# Reading a minibinder's interface with a DUF4157 protein

The surface covered by this 63-residue minibinder runs from the target's N-terminal helix, across a small sheet, to a group of helices rich in leucines and aromatic rings, with arginines around the rim. The target is a DUF4157 domain-containing protein from a Gemmatimonadales bacterium.

Target sequence: MNSEQGFHRAAEICAAIGELPIEVDWSRVRLYRPGCGGGAGLARRLVLWLTRGRAIALGNHVFLPARCDGDLPAMAHEVTHCAQYQSWGAWRYFTRGAAAQIRDFTHRRLGVGRSPYAYHPAPDRRFDDYGMEQQAQIVEDALRGSAAARAIAATCRGRVR

Starting binder: DHDDGEDILWNFVIAPTLWFIIYLILNRDPDADGPVLTIEEDVKALFKMQGKSEEEAEAFLNR

Predicted structure:
Amino acid sequence: MNSEQGFHRAAEICAAIGELPIEVDWSRVRLYRPGCGGGAGLARRLVLWLTRGRAIALGNHVFLPARCDGDLPAMAHEVTHCAQYQSWGAWRYFTRGAAAQIRDFTHRRLGVGRSPYAYHPAPDRRFDDYGMEQQAQIVEDALRGSAAARAIAATCRGRVR
Amino acid sequence: DHDDGEDILWNFVIAPTLWFIIYLILNRDPDADGPVLTIEEDVKALFKMQGKSEEEAEAFLNR
Repeated sequence: MNSEQGFHRAAEICAAIGELPIEVDWSRVRLYRPGCGGGAGLARRLVLWLTRGRAIALGNHVFLPARCDGDLPAMAHEVTHCAQYQSWGAWRYFTRGAAAQIRDFTHRRLGVGRSPYAYHPAPDRRFDDYGMEQQAQIVEDALRGSAAARAIAATCRGRVR
Repeated sequence: DHDDGEDILWNFVIAPTLWFIIYLILNRDPDADGPVLTIEEDVKALFKMQGKSEEEAEAFLNR
């Protein structure tokens, strides 16, 4: 059962993303918030157990722990992954995701390469020139008040690349 | 609490397999328990509760 709070949360994330030129098909995105019941609630608990309590987007399905429910920048981070899935299709989405996990692992454990999440704003780099996790972080940072991140996000031409 | 071999097995074998299985289940029968609406459906429900038209909700969604 979706509550009145859940209806407002949906409107809030639409408004937040709407500040940026990022195309999202809202007819496809589902939020699995705290308190969702039935099989959806079970799926949410299982997914969050696998992520060790971290929010995640699996295609168009966004799973939120309680601490992220209402944190619109954090939610927008995950919604950006939905936009990537909608634009890239399943194959590119999951292969790029796997590559990011490998880079994160090698960075954390072996000290080799750069974090897939870290980015350095550059005036000549557009949103499309950043990696999968970097794009999501740029959106999050833009909504938290980063002017540099917002300028980068503004270079998105609607469809995430 | 071991961060070495268990993290490798978990991050590159067990978890990816479970995530892929979950992804397939969610996309094969996303309506099996139907309590999770899309964002569009939630927004339209909100606007209807507020006495607003569906056209107003669509304008909001397409801003």

All structures, and all verdicts on whether binding rose, fell or held, were computed rather than measured. Each mutant carried two swaps and was compared with the parent, the best design at that point.

## The second helix and the loop before it

According to the prediction, swapping Ile39 to Trp and Ala45 to Met made the binder far worse at holding the target. In the second helix, Ile39 had nestled among the target's Ala10, Trp26, Val29 and Leu31, while Ala45 had rested on target Phe7. The mutant could not be placed reliably, perhaps because the larger side chains did not fit. The starting design remained the parent.

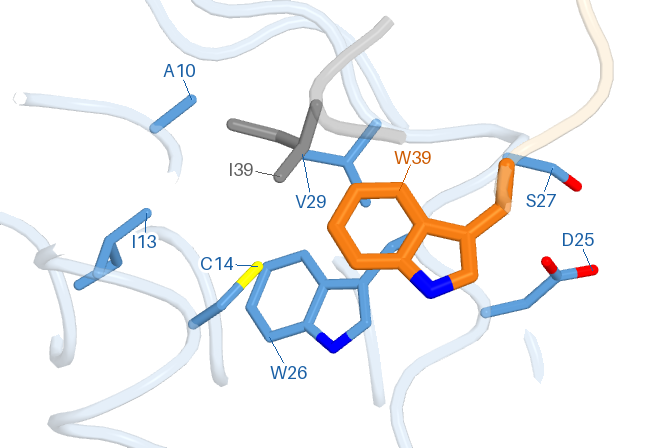
Ile39 to Trp, laid onto the parent's pose, with the old side chain gray, the new one orange and target residues, including Ala10, Trp26 and Val29, blue. Dashes in these pictures mark polar contacts in a single prediction; only those that persist from model to model count as bonds in the text.

As a result of changing Asn27 to Asp and Glu40 to Ala, predicted affinity rose. Glu40 had sat near the target's Asp25, so alanine plausibly relieved a repulsion while keeping the backbone hydrogen bond to target Trp26. Binder residue 27 only grazed the surface in either form. This mutant became the parent.

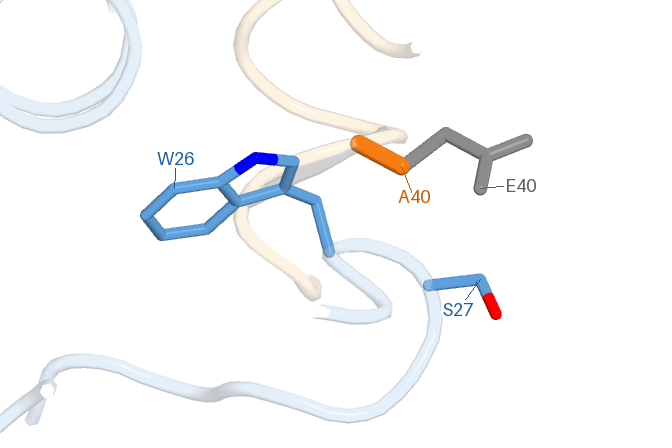
Glu40 to Ala beside the target's Trp26 and Ser27.

The binder bearing Val36 to Ile and Leu61 to Asn was predicted to stick far less well than the parent. Val36, in the loop, had lain against target Arg30 and Tyr32, and Leu61, in the third helix, against target Trp26. Giving that tryptophan a polar neighbor may have been costly, but no trustworthy pose emerged to separate the swaps.

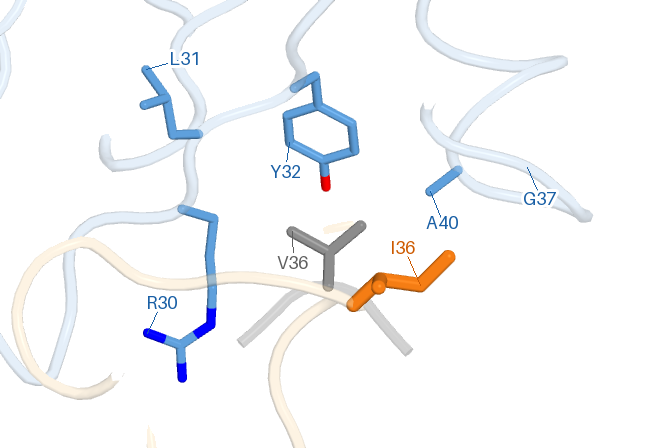
Val36 to Ile near the target's Arg30, Leu31 and Tyr32.

## The long first helix

Leu26 to Val with Ala32 to Thr weakened modelled binding. Leu26, late in the first helix, had reached the target's His61 and Phe63, whereas the shorter valine merely brushed His61. The loop's Ala32 had little contact to lose, making the shortened reach the likelier cause.

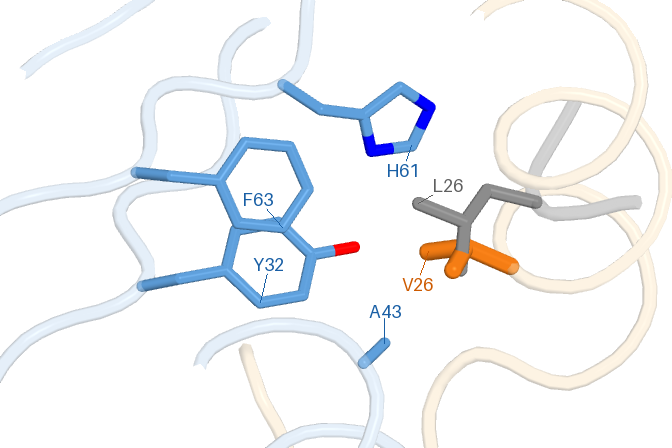
Leu26 to Val facing the target's Tyr32, His61 and Phe63.

In the prediction, Asp7 to Ile and Phe60 to Ile left the binder worse at holding the target. Ile7 met target Phe105 but gave up a salt bridge to Arg109. In the binder's third helix, Phe60 had spread over target Ala11, Cys14 and Ala15, while isoleucine hardly reached Cys14. Either loss could explain the decline.

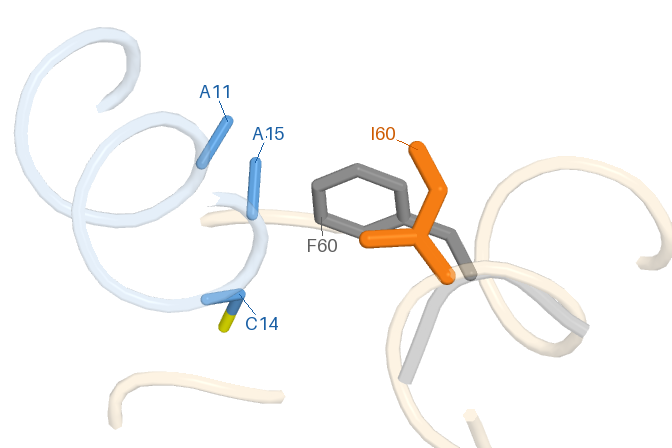
Phe60 to Ile over the target's Ala11, Cys14 and Ala15.

With Ala15 to Phe and Asp27 to His, computed affinity fell. Ala15 had sat against target Leu50, and Asp27 had skimmed target His61 and Tyr85. The binder shifted and neither replacement found a lasting partner, suggesting that the added bulk suited the original pose poorly.

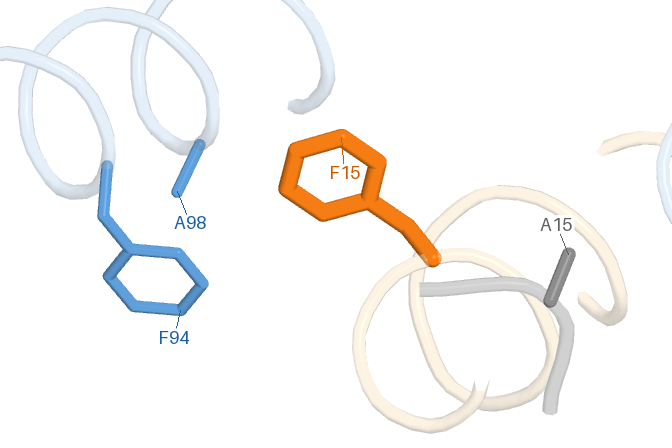
Ala15 to Phe, with the old binder laid onto the new pose, near the target's Phe94 and Ala98.

## The connecting loop and its neighbors

A mutant carrying Trp10 to Phe and Thr38 to Asp was expected to stick far worse than the parent. Trp10 had covered target Trp49, Leu50 and Arg52, and the loop's Thr38 had met target Ser27 and Arg30. A smaller ring or a new charge might be responsible, though the lack of a dependable pose left this open.

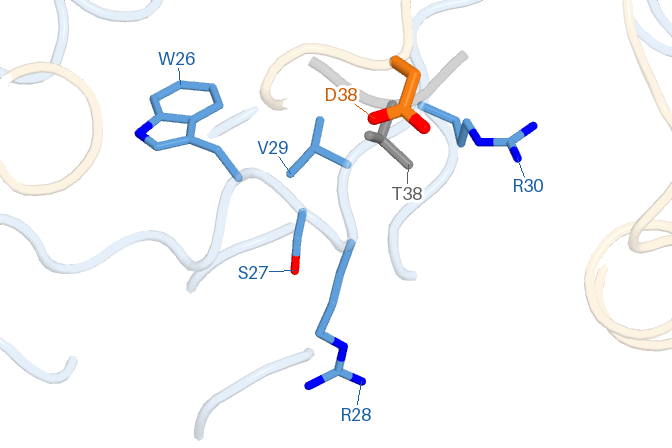
Thr38 to Asp alongside the target's Trp26 through Arg30.

Asp33 to Phe and Val36 to Glu, both in the loop, strengthened predicted binding. Where Asp33 had made hydrogen bonds, phenylalanine settled onto a largely hydrophobic patch of target Tyr32, Ala43, Val47 and Phe63. Glu36 kept the backbone hydrogen bond to target Arg30 and added a salt bridge to Arg44. Either could have helped, and both were carried forward.

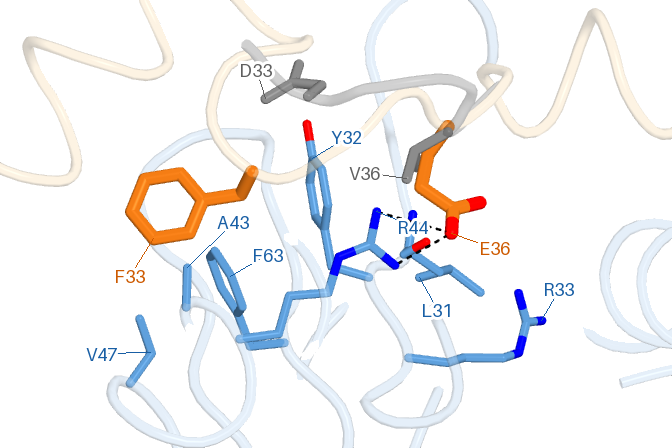
Asp33 to Phe and Val36 to Glu among the target's Tyr32, Ala43, Arg44, Val47 and Phe63.

By the computed verdict, Ala40 to Ile and Leu46 to Met loosened the binder's hold. Ile40 touched the same residues as alanine, while Met46 kept target Phe7 but traded His8 for Ala11. Elsewhere, the binder's Met49 left target Glu4 and its Leu61 left target Trp26, hinting at less snugly seated helices.

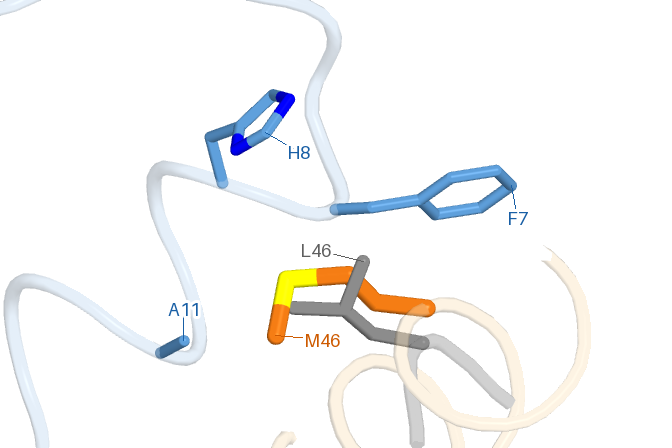
Leu46 to Met against the target's Phe7, His8 and Ala11.

## The contact face of the first helix

Following Leu18 to Lys and Arg63 to Leu, the binder gained predicted affinity. Lys18 leaned on target Leu50 as leucine had, presumably through its hydrocarbon stem, and the binder's last residue lost a faint contact with target Ala15. These contacts did not explain the gain. The mutant became the new parent.

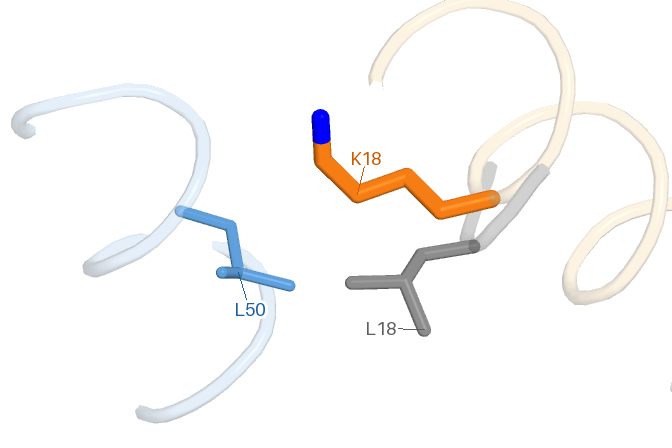
Leu18 to Lys next to the target's Leu50.

The binder with Asp7 to Glu and Lys18 to Leu was modelled as sticking about as well as the parent. The pose shifted, with Glu7 pairing with target Arg108 as well as Arg109, and Leu18 still on target Leu50. Gains and losses elsewhere may have cancelled out, and the parent was retained.

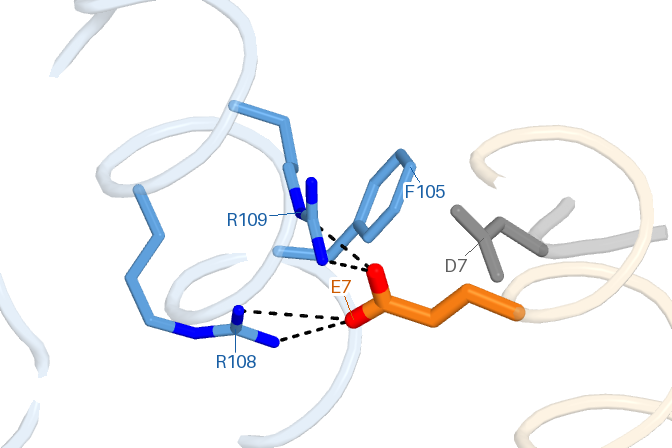
Asp7 to Glu near the target's Phe105, Arg108 and Arg109.

Pro16 to Tyr plus Leu26 to Asn greatly weakened computed binding. Pro16 had only grazed target Gln101, and tyrosine found no stable partner. Asn26 exchanged leucine's packing against target Tyr32, His61 and Phe63 for hydrogen bonds around Leu58 and Asn60, and the binder moved. Like the earlier valine mutant, this suggested that position 26 needed a hydrophobic side chain with leucine's reach.

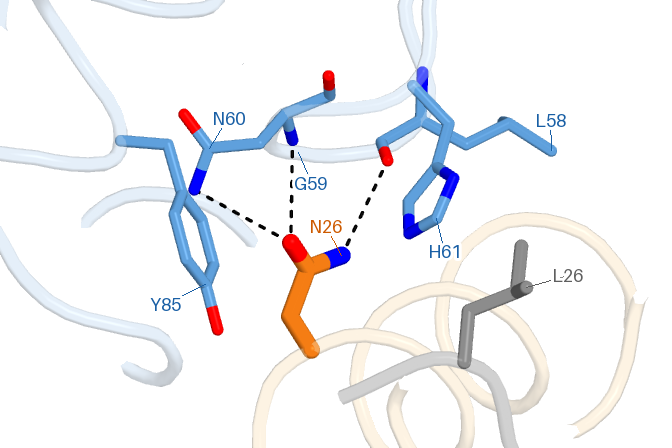
Leu26 to Asn, with the old binder laid onto the new pose, near the target's Leu58, Asn60, His61 and Tyr85.

According to the prediction, Trp19 to Tyr and Tyr23 to Phe made the binder much worse at holding on. Tyr19 kept tryptophan's neighbors and even hydrogen-bonded to the target backbone, but Phe23 lacked the hydroxyl that had bonded to target Tyr85, and no longer touched Leu58 or Ala90 there. That loss, or the smaller ring at position 19, could account for the drop.

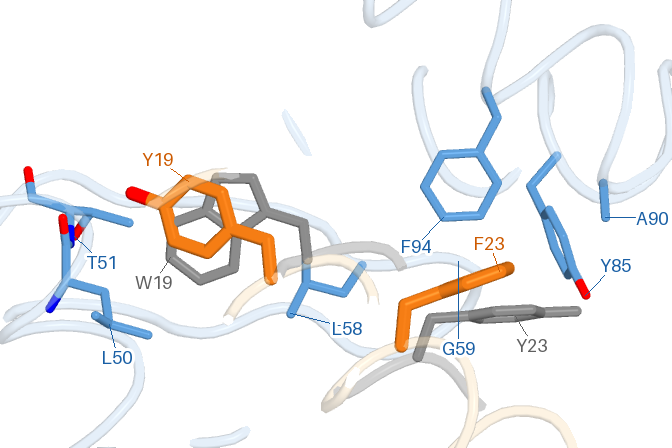
Trp19 to Tyr and Tyr23 to Phe among the target's Leu50, Leu58, Tyr85 and Phe94.

## The loop over the target's sheet

As a result of Phe33 to Ile and Leu37 to Ile, much predicted affinity was lost. Of the target patch that phenylalanine had covered, Ile33 retained only Tyr32, and the pose shifted. Binder residue 37 was peripheral either way, so the missing ring seemed the likelier cause.

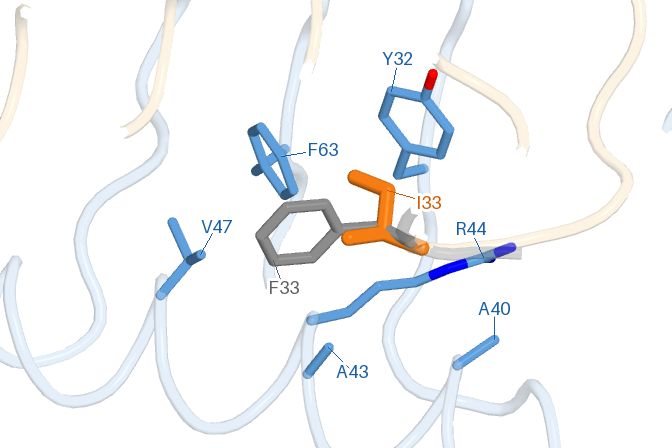
Phe33 to Ile above the target's Tyr32, Ala43, Val47 and Phe63.

The binder bearing Glu36 to Asp and Phe60 to Trp was predicted to stick far worse than the parent. The shorter Asp36 preserved the salt bridge to target Arg44 but stopped packing against Arg30, Leu31 and Arg44 itself. Trp60 met target Ala11 and Cys14 as phenylalanine had. Lost packing or extra bulk may have contributed, though the contacts did not clearly explain so large a drop.

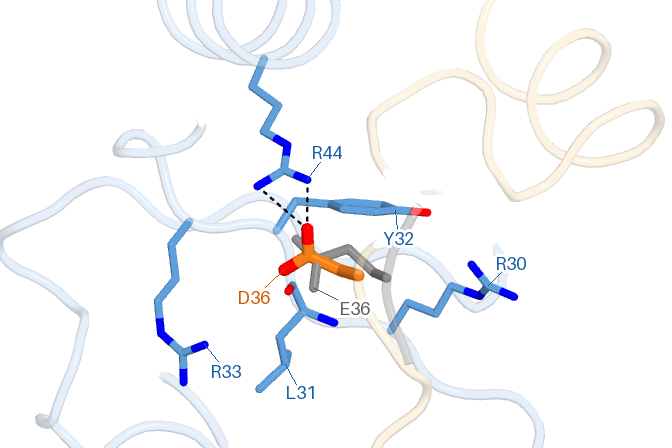
Glu36 to Asp beside the target's Arg30, Tyr32 and Arg44.

Lys18 to Leu together with Glu36 to Val strengthened modelled binding. Leu18 stayed on target Leu50, while Val36 gave up the salt bridge but kept target Arg30 and Tyr32. In the shifted pose, the binder's Asp7 paired with target Arg52, and its Trp10 gained target Trp49 and a hydrogen bond to the Leu50 backbone. That reseating may have outweighed the lost charge pair, and both swaps were kept.

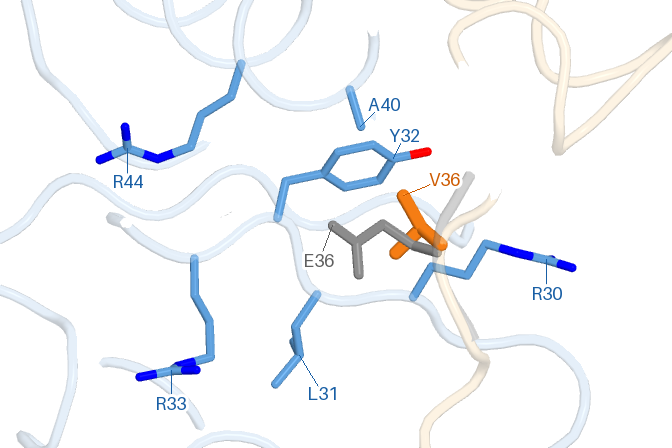
Glu36 to Val with the target's Arg30, Tyr32, Ala40 and Arg44.

## What this surface asks of a binder

That last mutant was the best overall, with a confidently modelled interface and far better predicted binding than the start. Its net swaps were Asn27 to Asp, Asp33 to Phe, Glu40 to Ala and Arg63 to Leu.

Final binder: DHDDGEDILWNFVIAPTLWFIIYLILDRDPDAFGPVLTIAEDVKALFKMQGKSEEEAEAFLNL

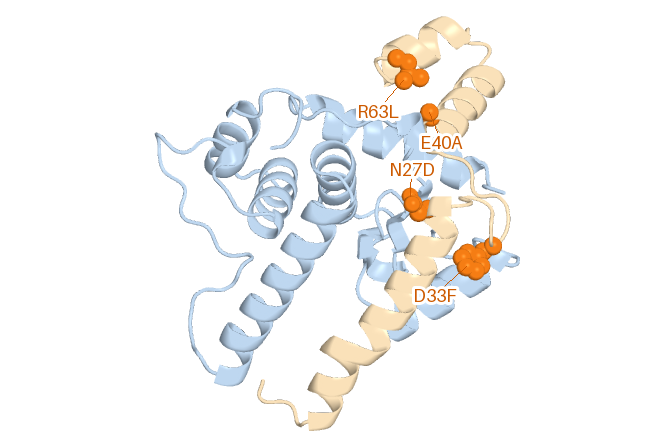
The final complex, with the target pale blue, the binder pale orange and side chains that differ from the start as orange spheres.

Because swaps came in pairs, the preference at any single position remains an inference. On the binder's first helix, the predictions favored large aromatics: Trp10 and Trp19 around target Leu50, and Tyr23 with its hydroxyl on target Tyr85. They also favored leucine at 26, a small residue at 15 and an acid at 7 facing the target's arginines. In the loop, they favored Phe33 by target Ala43, Thr38, and a residue at 36 that packed against target Arg30 and Tyr32, with no charge required. On the remaining helices, Ile39, Leu46, Phe60 and Leu61 supplied hydrophobic cover for the target's N-terminal helix and Trp26, with alanine at 40 and 45.

The predictions went against designs that placed an acid near target Asp25, added bulk at binder positions 15 or 39, or trimmed or made polar the hydrophobic side chains at 26, 33, 60 and 61. New hydrogen bonds did not rescue mutants that had given up well-fitted packing.